A tryptophan sits almost at the end of the target's chain, in a loop that offers a binder both a broad aromatic ring and an open stretch of backbone. That loop is the heart of our site. The target is a DUF2188 domain-containing protein from Pseudomonadota, and the binder is a nanobody.

Here is the target: MSKELPKDPENEGWVLGWGVVRNAPWSFIGIYQSEDEAKSAANNAGEGYLVHHGSHKPGTDDFVWTS

And here is the starting nanobody: QVQLVESGGGLVQPGGSLRLSCAASGFTFDDDSMFAMGWFRQAPGQGLEAVAAIILRGGPTYYADSVKGRFTISRDNSKNTLYLQMNSLRAEDTAVYYCAASTPGSRDLTGGYDYWGQGTLVTVSS

Here is the predicted structure of the unmutated complex.
């Protein structure tokens, strides 16, 4: 299965997906094609990690979302 | 102490343009104390709507669907000022516009803002 995430059509160089992050201190584990994959990764990462659908710049720890 | 002060609101005809400014003090755009800044608006009797947002260290911008192609968010670090250029204004753009800033504790571009200005009124009316 390709691991390609859809490009963010509004932000060149960013991709859309389910990110696993912790806000304090900031930590980005990864971005996933499905919510279920992200939830599994959040569980493995430990306390404080949450899942959001959002946008990520590959090669960085940048991830943002909207609610 | 952080302050955000909006200016540039007023009465404008449909199809017109305005540029809003938000002068920031108590932090600089490059000192990493804030993650994002944005513009929100509230029409009478309505909730707040996120209009546009920018990440201060660089990155994507956010625009509400209702303003895409018409509004442009920008900033000038040397003046410590955020801008919203509003073109092709419509009656439904009538609202009080607020400038807001978020600390790094949230990366939600449409929520989680910690500091707010007092607002500037934009009225679009013939």
């Amino acid at each position: 299965m390709s691991k390609e995430l859809p490009k963010d059509p509004e932000n060149e160089g960013w991709v859309l997906g389910w990110g696993v992050v912790r806000n304090a201190p900031w930590s980005f584990i990864g971005i996933y094609q499905s919510e279920d994959e992200a939830k599994s990764a959040a569980n493995n990462a430990g306390e404080g990690y949450l899942v959001h659908h959002g946008s990520h710049k590959p090669g960085t720890d940048d991830f943002v979302w909207t609610s | 102490q952080v302050q955000l002060v909006e200016s540039g609101g007023g009465l404008v005809q449909p199809g017109g343009s305005l540029r809003l400014s938000c002068a920031a003090s108590g932090f600089t755009f490059d000192d990493d104390s804030m993650f994002a800044m944005g513009w929100f608006r509230q029409a009478p009797g309505q909730g707040l709507e996120a209009v546009a947002a920018i990440i201060l260290r660089g990155g994507p911008t956010y625009y509400a669907d209702s303003v895409k192609g018409r509004f442009t968010i920008s900033r000038d670090n040397s003046k410590n000022t955020l801008y919203l250029q509003m073109n092709s204004l419509r009656a439904e753009d009538t609202a009080v516009y607020y400038c807001a800033a978020s600390t790094p504790g949230s990366r939600d571009l449409t929520g989680g803002y910690d500091y707010w200005g007092q607002g500037t009124l934009v009225t679009v009316s013939s």

Every structure here is predicted, and every outcome is inferred from those predictions, with nothing measured. Residues are numbered sequentially along each chain, not by an antibody scheme.

At the outset, the binder's CDR3 loop lies along the target's tail, from Val64 to Ser67, with binder Arg107 and Leu109 pairing backbone to backbone with our tryptophan, Trp65. CDR1 and CDR2 both lean on target Val64, and CDR2 also reaches target Asn11, Trp14 and Asp62. In the framework, binder Lys68 forms a salt bridge with target Glu10, which also has the like charge of binder Asp65 nearby. Each candidate makes substitutions in the best nanobody so far, the incumbent, and is compared with it.

We begin with Thr61Gln and Thr110Tyr. Thr61, in CDR2, makes a backbone hydrogen bond to target Asn11, while Thr110, in CDR3, rests on target Thr66 and bonds to the backbone of Ser67. The candidate ranks worse. It has no reliably predicted position on the target, so we cannot tell which substitution is responsible.

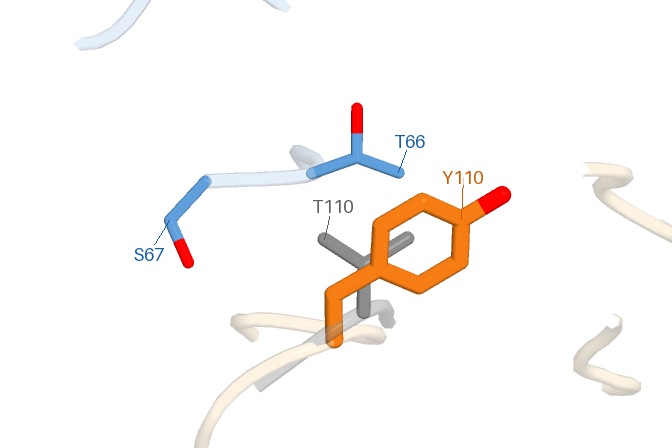
Thr110Tyr is shown beside target Thr66 and Ser67, with the old side chain gray, the new one orange and target residues blue. Dashes in these pictures mark polar contacts in a single prediction; the text goes by what most predictions agree on, which may be fewer bonds.

Next come Ser106Leu and Asp108Tyr, both in CDR3. Ser106 has no steady partner, whereas Asp108 lies against target Trp65 and hydrogen-bonds to the backbone and side chain of target Ser67. Computed binding goes down, and the placement of the nanobody becomes uncertain. Losing the aspartate's bonds is a plausible cause, though the leucine may contribute.

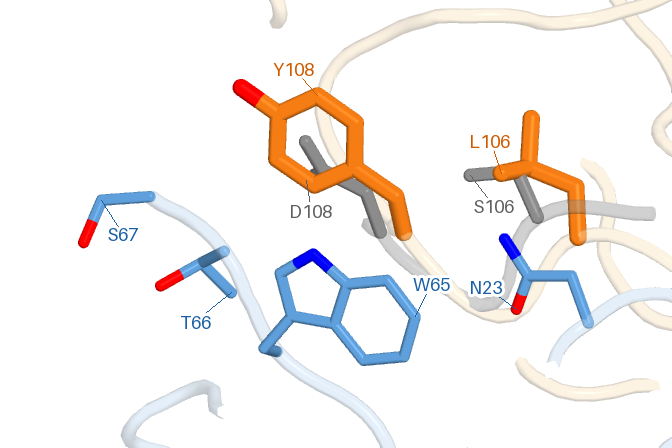
Asp108Tyr and Ser106Leu appear with target Asn23, Trp65, Thr66 and Ser67.

Now take Asp108Asn with Thr110Glu, which changes the binder residues that hold target Ser67 and moves a negative charge along CDR3. This candidate is predicted to bind far worse. No trustworthy complex emerges. The location of the charge may matter, but neither substitution is tested alone.

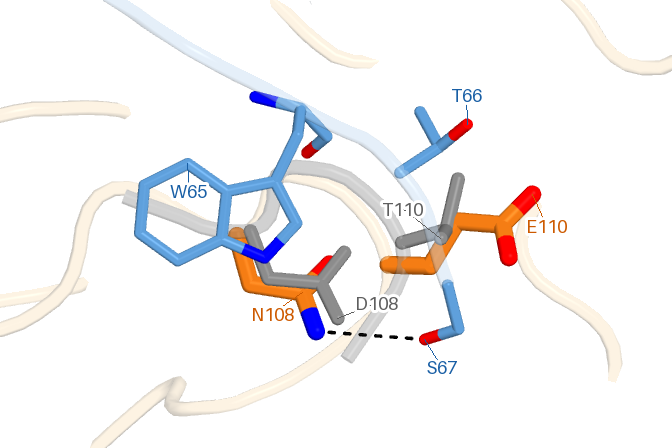
Asp108Asn and Thr110Glu are drawn with target Trp65, Thr66 and Ser67.

Asp108Met, by itself, replaces the carboxylate that bonds to target Ser67 with a flexible, hydrophobic side chain. It is predicted to impair binding. The methionine lies along target Trp65, Thr66 and Ser67 without the aspartate's hydrogen bonds, and binder Thr110 shifts its bond from the backbone of target Ser67 to that of Thr66. Broader packing, it seems, does not repay the lost polar contacts.

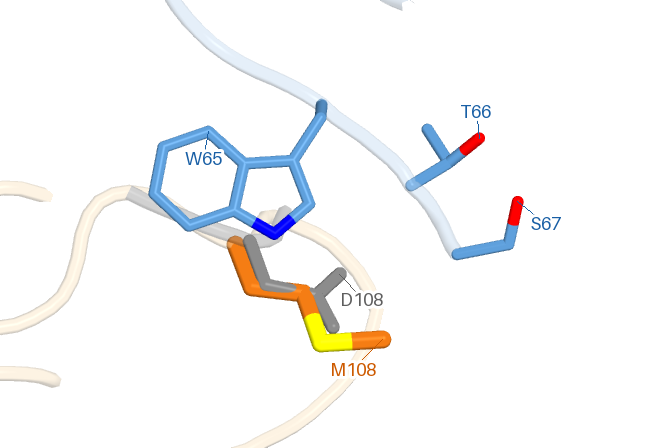
Asp108Met is seen against target Trp65, Thr66 and Ser67.

Over in CDR2, Arg57Asp reverses the charge of a residue that forms a salt bridge with target Asp62. The ranking hardly moves, and the starting design remains the incumbent. The new aspartate makes no lasting contact with the target. Presumably the bridge is worth little, as is common where water competes for both charges.

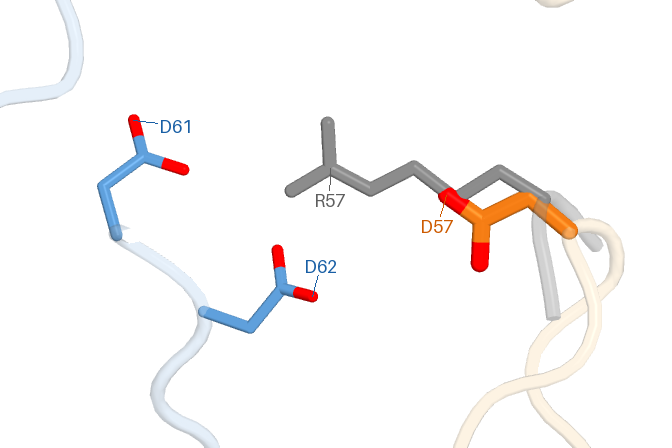
Arg57Asp is shown near target Asp61 and Asp62.

In the same loop, Pro60Arg puts a long, positive side chain where a compact ring rests on target Asn11 and Trp14. This is predicted to boost binding, and the candidate becomes the incumbent. The arginine keeps the proline's partners, reaches target Val64, hydrogen-bonds to target Ser55 and forms a salt bridge with target Asp8. Its hydrocarbon stem probably does the proline's job while its tip finds polar groups that were out of reach.

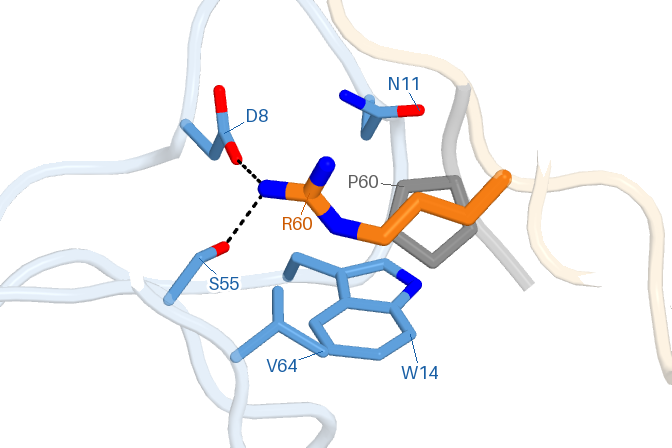
Pro60Arg appears among target Asp8, Asn11, Trp14, Ser55 and Val64.

On that background come Phe35Tyr and Ser106Asn. Phe35, in CDR1, sits against target Val64, and Ser106 still has no regular contact. The pair ranks better, and both are carried forward. The tyrosine stays on Val64 and adds a hydrogen bond to target Asp62, while the asparagine grazes target Trp65. Binder Arg107 gains a salt bridge to that same Asp62, and binder Ile55 meets target Trp14. In exchange, binder Arg60 lets go of target Ser55 and Val64, and binder Thr61 loses its bond to target Asn11. Fuller engagement of Asp62 may explain the gain, but we cannot divide the credit.

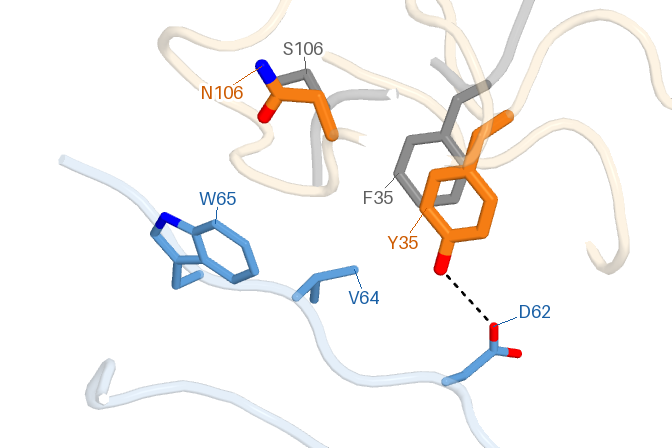
Phe35Tyr and Ser106Asn are drawn with target Asp62, Val64 and Trp65.

Tyr62Asn exchanges a CDR2 ring that leans on target Thr66 for a small amide. Computed binding goes up, giving us a new incumbent. The asparagine only brushes Thr66, and binder Arg60 recovers its hydrogen bond to target Ser55. Perhaps the smaller residue lets the loop settle more comfortably, since its own contact does not explain the gain.

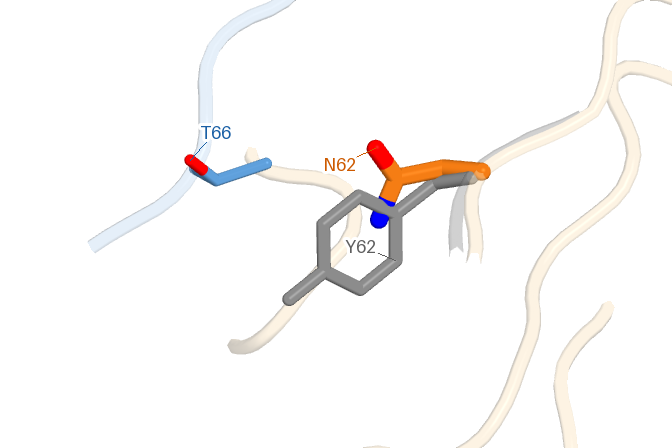
Tyr62Asn is shown next to target Thr66.

Back in CDR3, Leu109Tyr enlarges a residue that nestles against target Val64 and pairs with the backbone of target Trp65. The candidate ranks far worse, with no dependable binding geometry. Tyrosine has the same backbone groups as leucine, so the likely trouble is a long, rigid side chain that fits poorly and pushes the backbones apart.

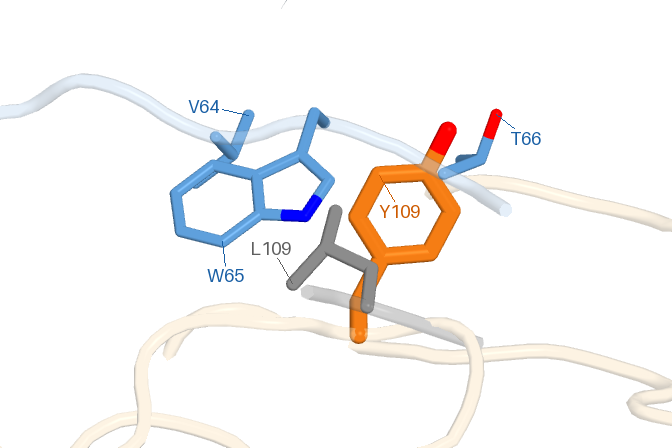
Leu109Tyr is laid onto the earlier design's pose, beside target Val64, Trp65 and Thr66.

Consider Gly105Tyr with Thr110Phe, which brings aromatic rings to both flanks of this CDR3 segment. Gly105 skims target Asn23, Ala24 and Trp26, while Thr110 touches target Thr66 and hydrogen-bonds to Ser67. Predicted binding is about the same, so the incumbent stays. The tyrosine lies on target Ala24 and Pro25, the phenylalanine keeps only the Thr66 contact, and binder Thr61 regains its backbone bond to target Asn11. Gains may offset losses, or neither may matter much.

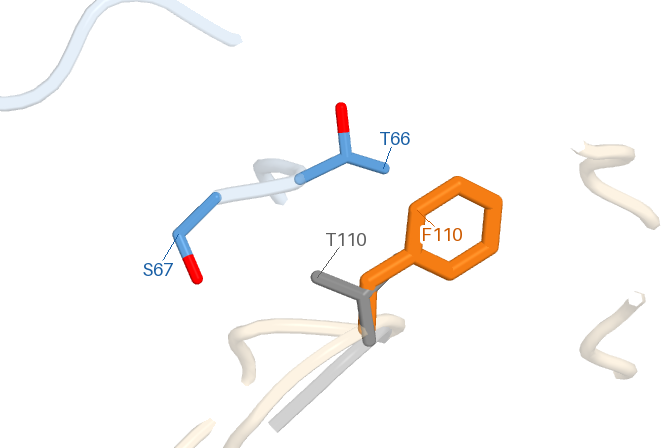
Thr110Phe appears with target Thr66 and Ser67.

Asp108Leu keeps roughly the shape of the aspartate that rests on target Trp65 and bonds to Ser67, but removes its polarity. It is predicted to diminish binding sharply. The leucine still touches Trp65, yet neither it nor binder Thr110 hydrogen-bonds to target Ser67. As with methionine, a hydrophobic side chain appears unable to secure the polar end of the target's chain.

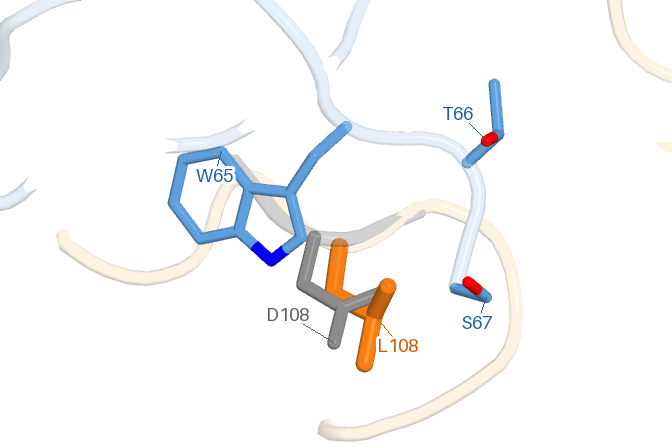
Asp108Leu is seen beside target Trp65, Thr66 and Ser67.

What about Thr110Asn, which swaps a hydroxyl for an amide where the binder meets target Thr66 and bonds to Ser67? It ranks about level with the incumbent and is not kept. The asparagine stays on Thr66 without the threonine's hydrogen bonds, and binder Asp108 now also packs against target Ser67. Those bonds from position 110 look dispensable, at least while the aspartate is present.

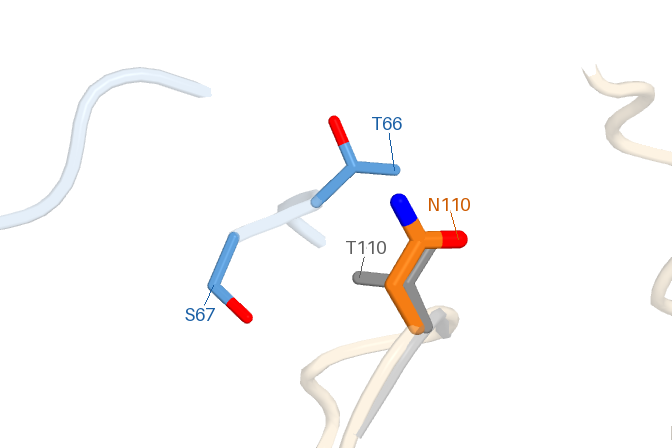
Thr110Asn is drawn with target Thr66 and Ser67.

The next candidate combines Gly105Leu, at the fringe of target Asn23, Ala24 and Trp26, with Asp108Met, at target Trp65 and Ser67. It is predicted to bind worse. The leucine meets Asn23, and the methionine again spreads along the target's tail, while binder Thr110 trades its bonds to target Ser67 for the backbone of Thr66. Binder Arg60 gains a hydrogen bond to target Asn11, and binder Ile55 leaves target Trp14. Given its earlier result alone, the methionine could account for the decline.

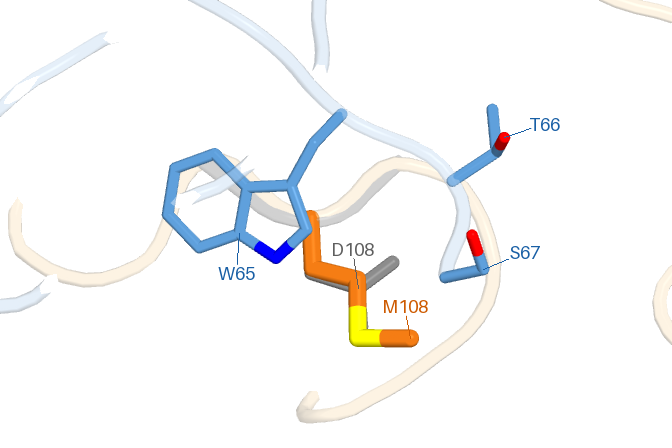
Asp108Met is shown with target Trp65, Thr66 and Ser67.

Returning to CDR2, we have Ile55Phe and Arg60Ser. Both old residues touch target Trp14, and the arginine also engages target Asp8, Asn11 and Ser55. Computed binding goes down steeply, and the nanobody cannot be placed with confidence. Serine has neither arginine's reach nor its charge, and phenylalanine may crowd Trp14, so either could be the cause.

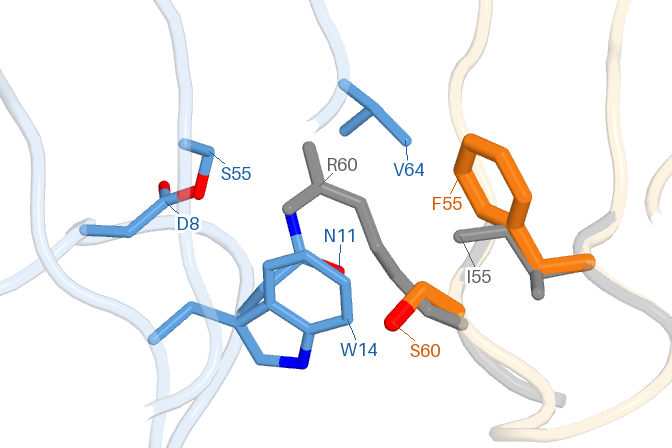
Arg60Ser and Ile55Phe are laid onto the earlier design's pose, among target Asp8, Asn11, Trp14, Ser55 and Val64.

Now look at Tyr35His with Gly105Ser. The tyrosine hydrogen-bonds to target Asp62 and lies against both it and Val64, while the glycine skims target Asn23, Ala24 and Trp26. Together they are predicted to improve binding, and this candidate takes over as incumbent. The histidine keeps the bond and packing at Asp62 but gives up Val64, and the serine touches as lightly as the glycine did. A smaller polar ring may suit the acidic neighbour, although the contacts do not really explain the gain or assign it to either substitution.

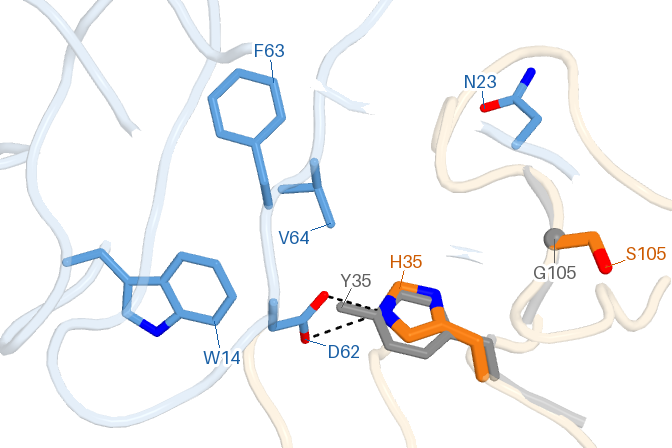
Tyr35His and Gly105Ser appear with target Trp14, Asn23, Asp62, Phe63 and Val64.

His35Gln and Arg107Leu alter the binder's partners for target Asp62. The histidine hydrogen-bonds to it, and the arginine forms a salt bridge with it while lying against target Trp26, Val64 and Trp65 and pairing with the Trp65 backbone. This candidate ranks far worse and yields no convincing complex. Leucine cannot replace the salt bridge, which is a reasonable suspect, but the glutamine may share the blame.

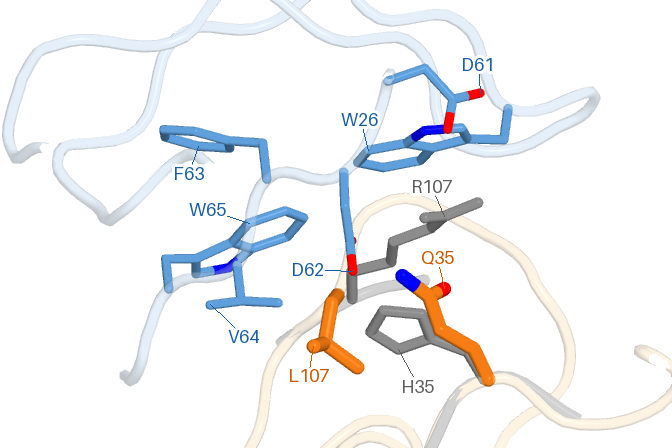
Arg107Leu and His35Gln are laid onto the earlier design's pose, with target Trp26 and Asp61 through Trp65.

Then there is Ser105Tyr with Asn106Ser. Ser105 lightly brushes target Asn23, Ala24 and Trp26, and in this incumbent binder Asn106 rests on Asn23. The pair is predicted to impair binding severely. The tyrosine finds target Pro25, while the restored serine has no stable partner. Since tyrosine at 105 was tolerated in a different combination, suspicion falls on the loss of Asn106, though that change is not isolated.

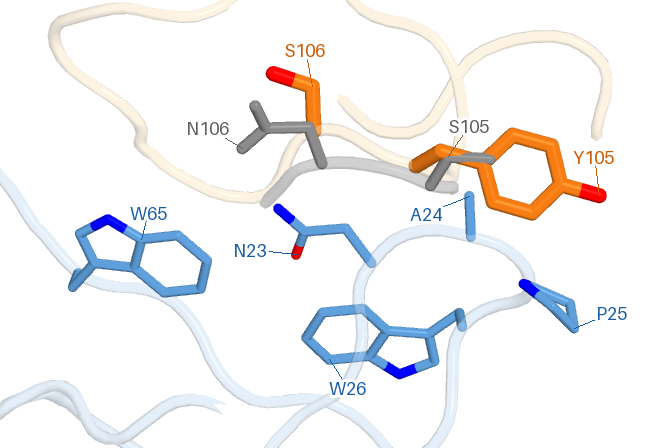
Ser105Tyr and Asn106Ser are drawn with target Asn23, Ala24, Pro25, Trp26 and Trp65.

Another pairing joins Ile55Phe to Asp108Leu. The isoleucine sits against target Trp14 and Val64, and the aspartate touches target Trp65 and bonds to Ser67. The candidate is predicted to bind far worse, and its position on the target is unresolved. Asp108Leu was very costly alone and may suffice here, so we learn little about the phenylalanine.

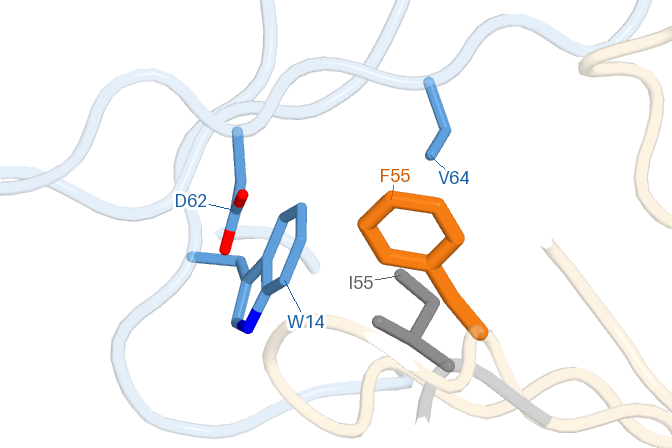
Ile55Phe is shown near target Trp14, Asp62 and Val64.

The best design overall therefore carries Phe35His, Pro60Arg, Tyr62Asn, Gly105Ser and Ser106Asn. It ranks far better than the starting nanobody, and its interface is predicted with confidence.

Its sequence is: QVQLVESGGGLVQPGGSLRLSCAASGFTFDDDSMHAMGWFRQAPGQGLEAVAAIILRGGRTNYADSVKGRFTISRDNSKNTLYLQMNSLRAEDTAVYYCAASTPSNRDLTGGYDYWGQGTLVTVSS

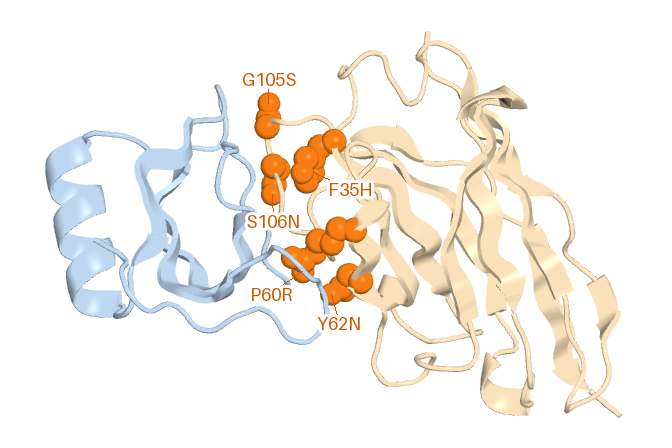
The whole final complex has the target in pale blue and the binder in pale orange, with side chains that differ from the start as orange spheres.

So what does this target want? The predictions favor a CDR3 that pairs with the backbone of target Trp65. Binder position 107 supplies an arginine that lies on target Trp26 and reaches Asp62, position 108 an aspartate that bonds to target Ser67, and position 109 a leucine against target Val64. In CDR2 they favor a long, positive side chain at 60, reaching target Asp8, and a small amide over tyrosine at 62. The best design also keeps isoleucine at 55 against target Trp14 and Val64, and has a hydrogen-bonding ring at 35, serine at 105 and asparagine at 106, though the evidence for all of these comes from paired substitutions.

Binder positions 57 and 110 look more forgiving. What the predictions most clearly advise against is a hydrophobic replacement for the binder's Asp108, even one that touches more of the target, and a bulky tyrosine in place of its Leu109.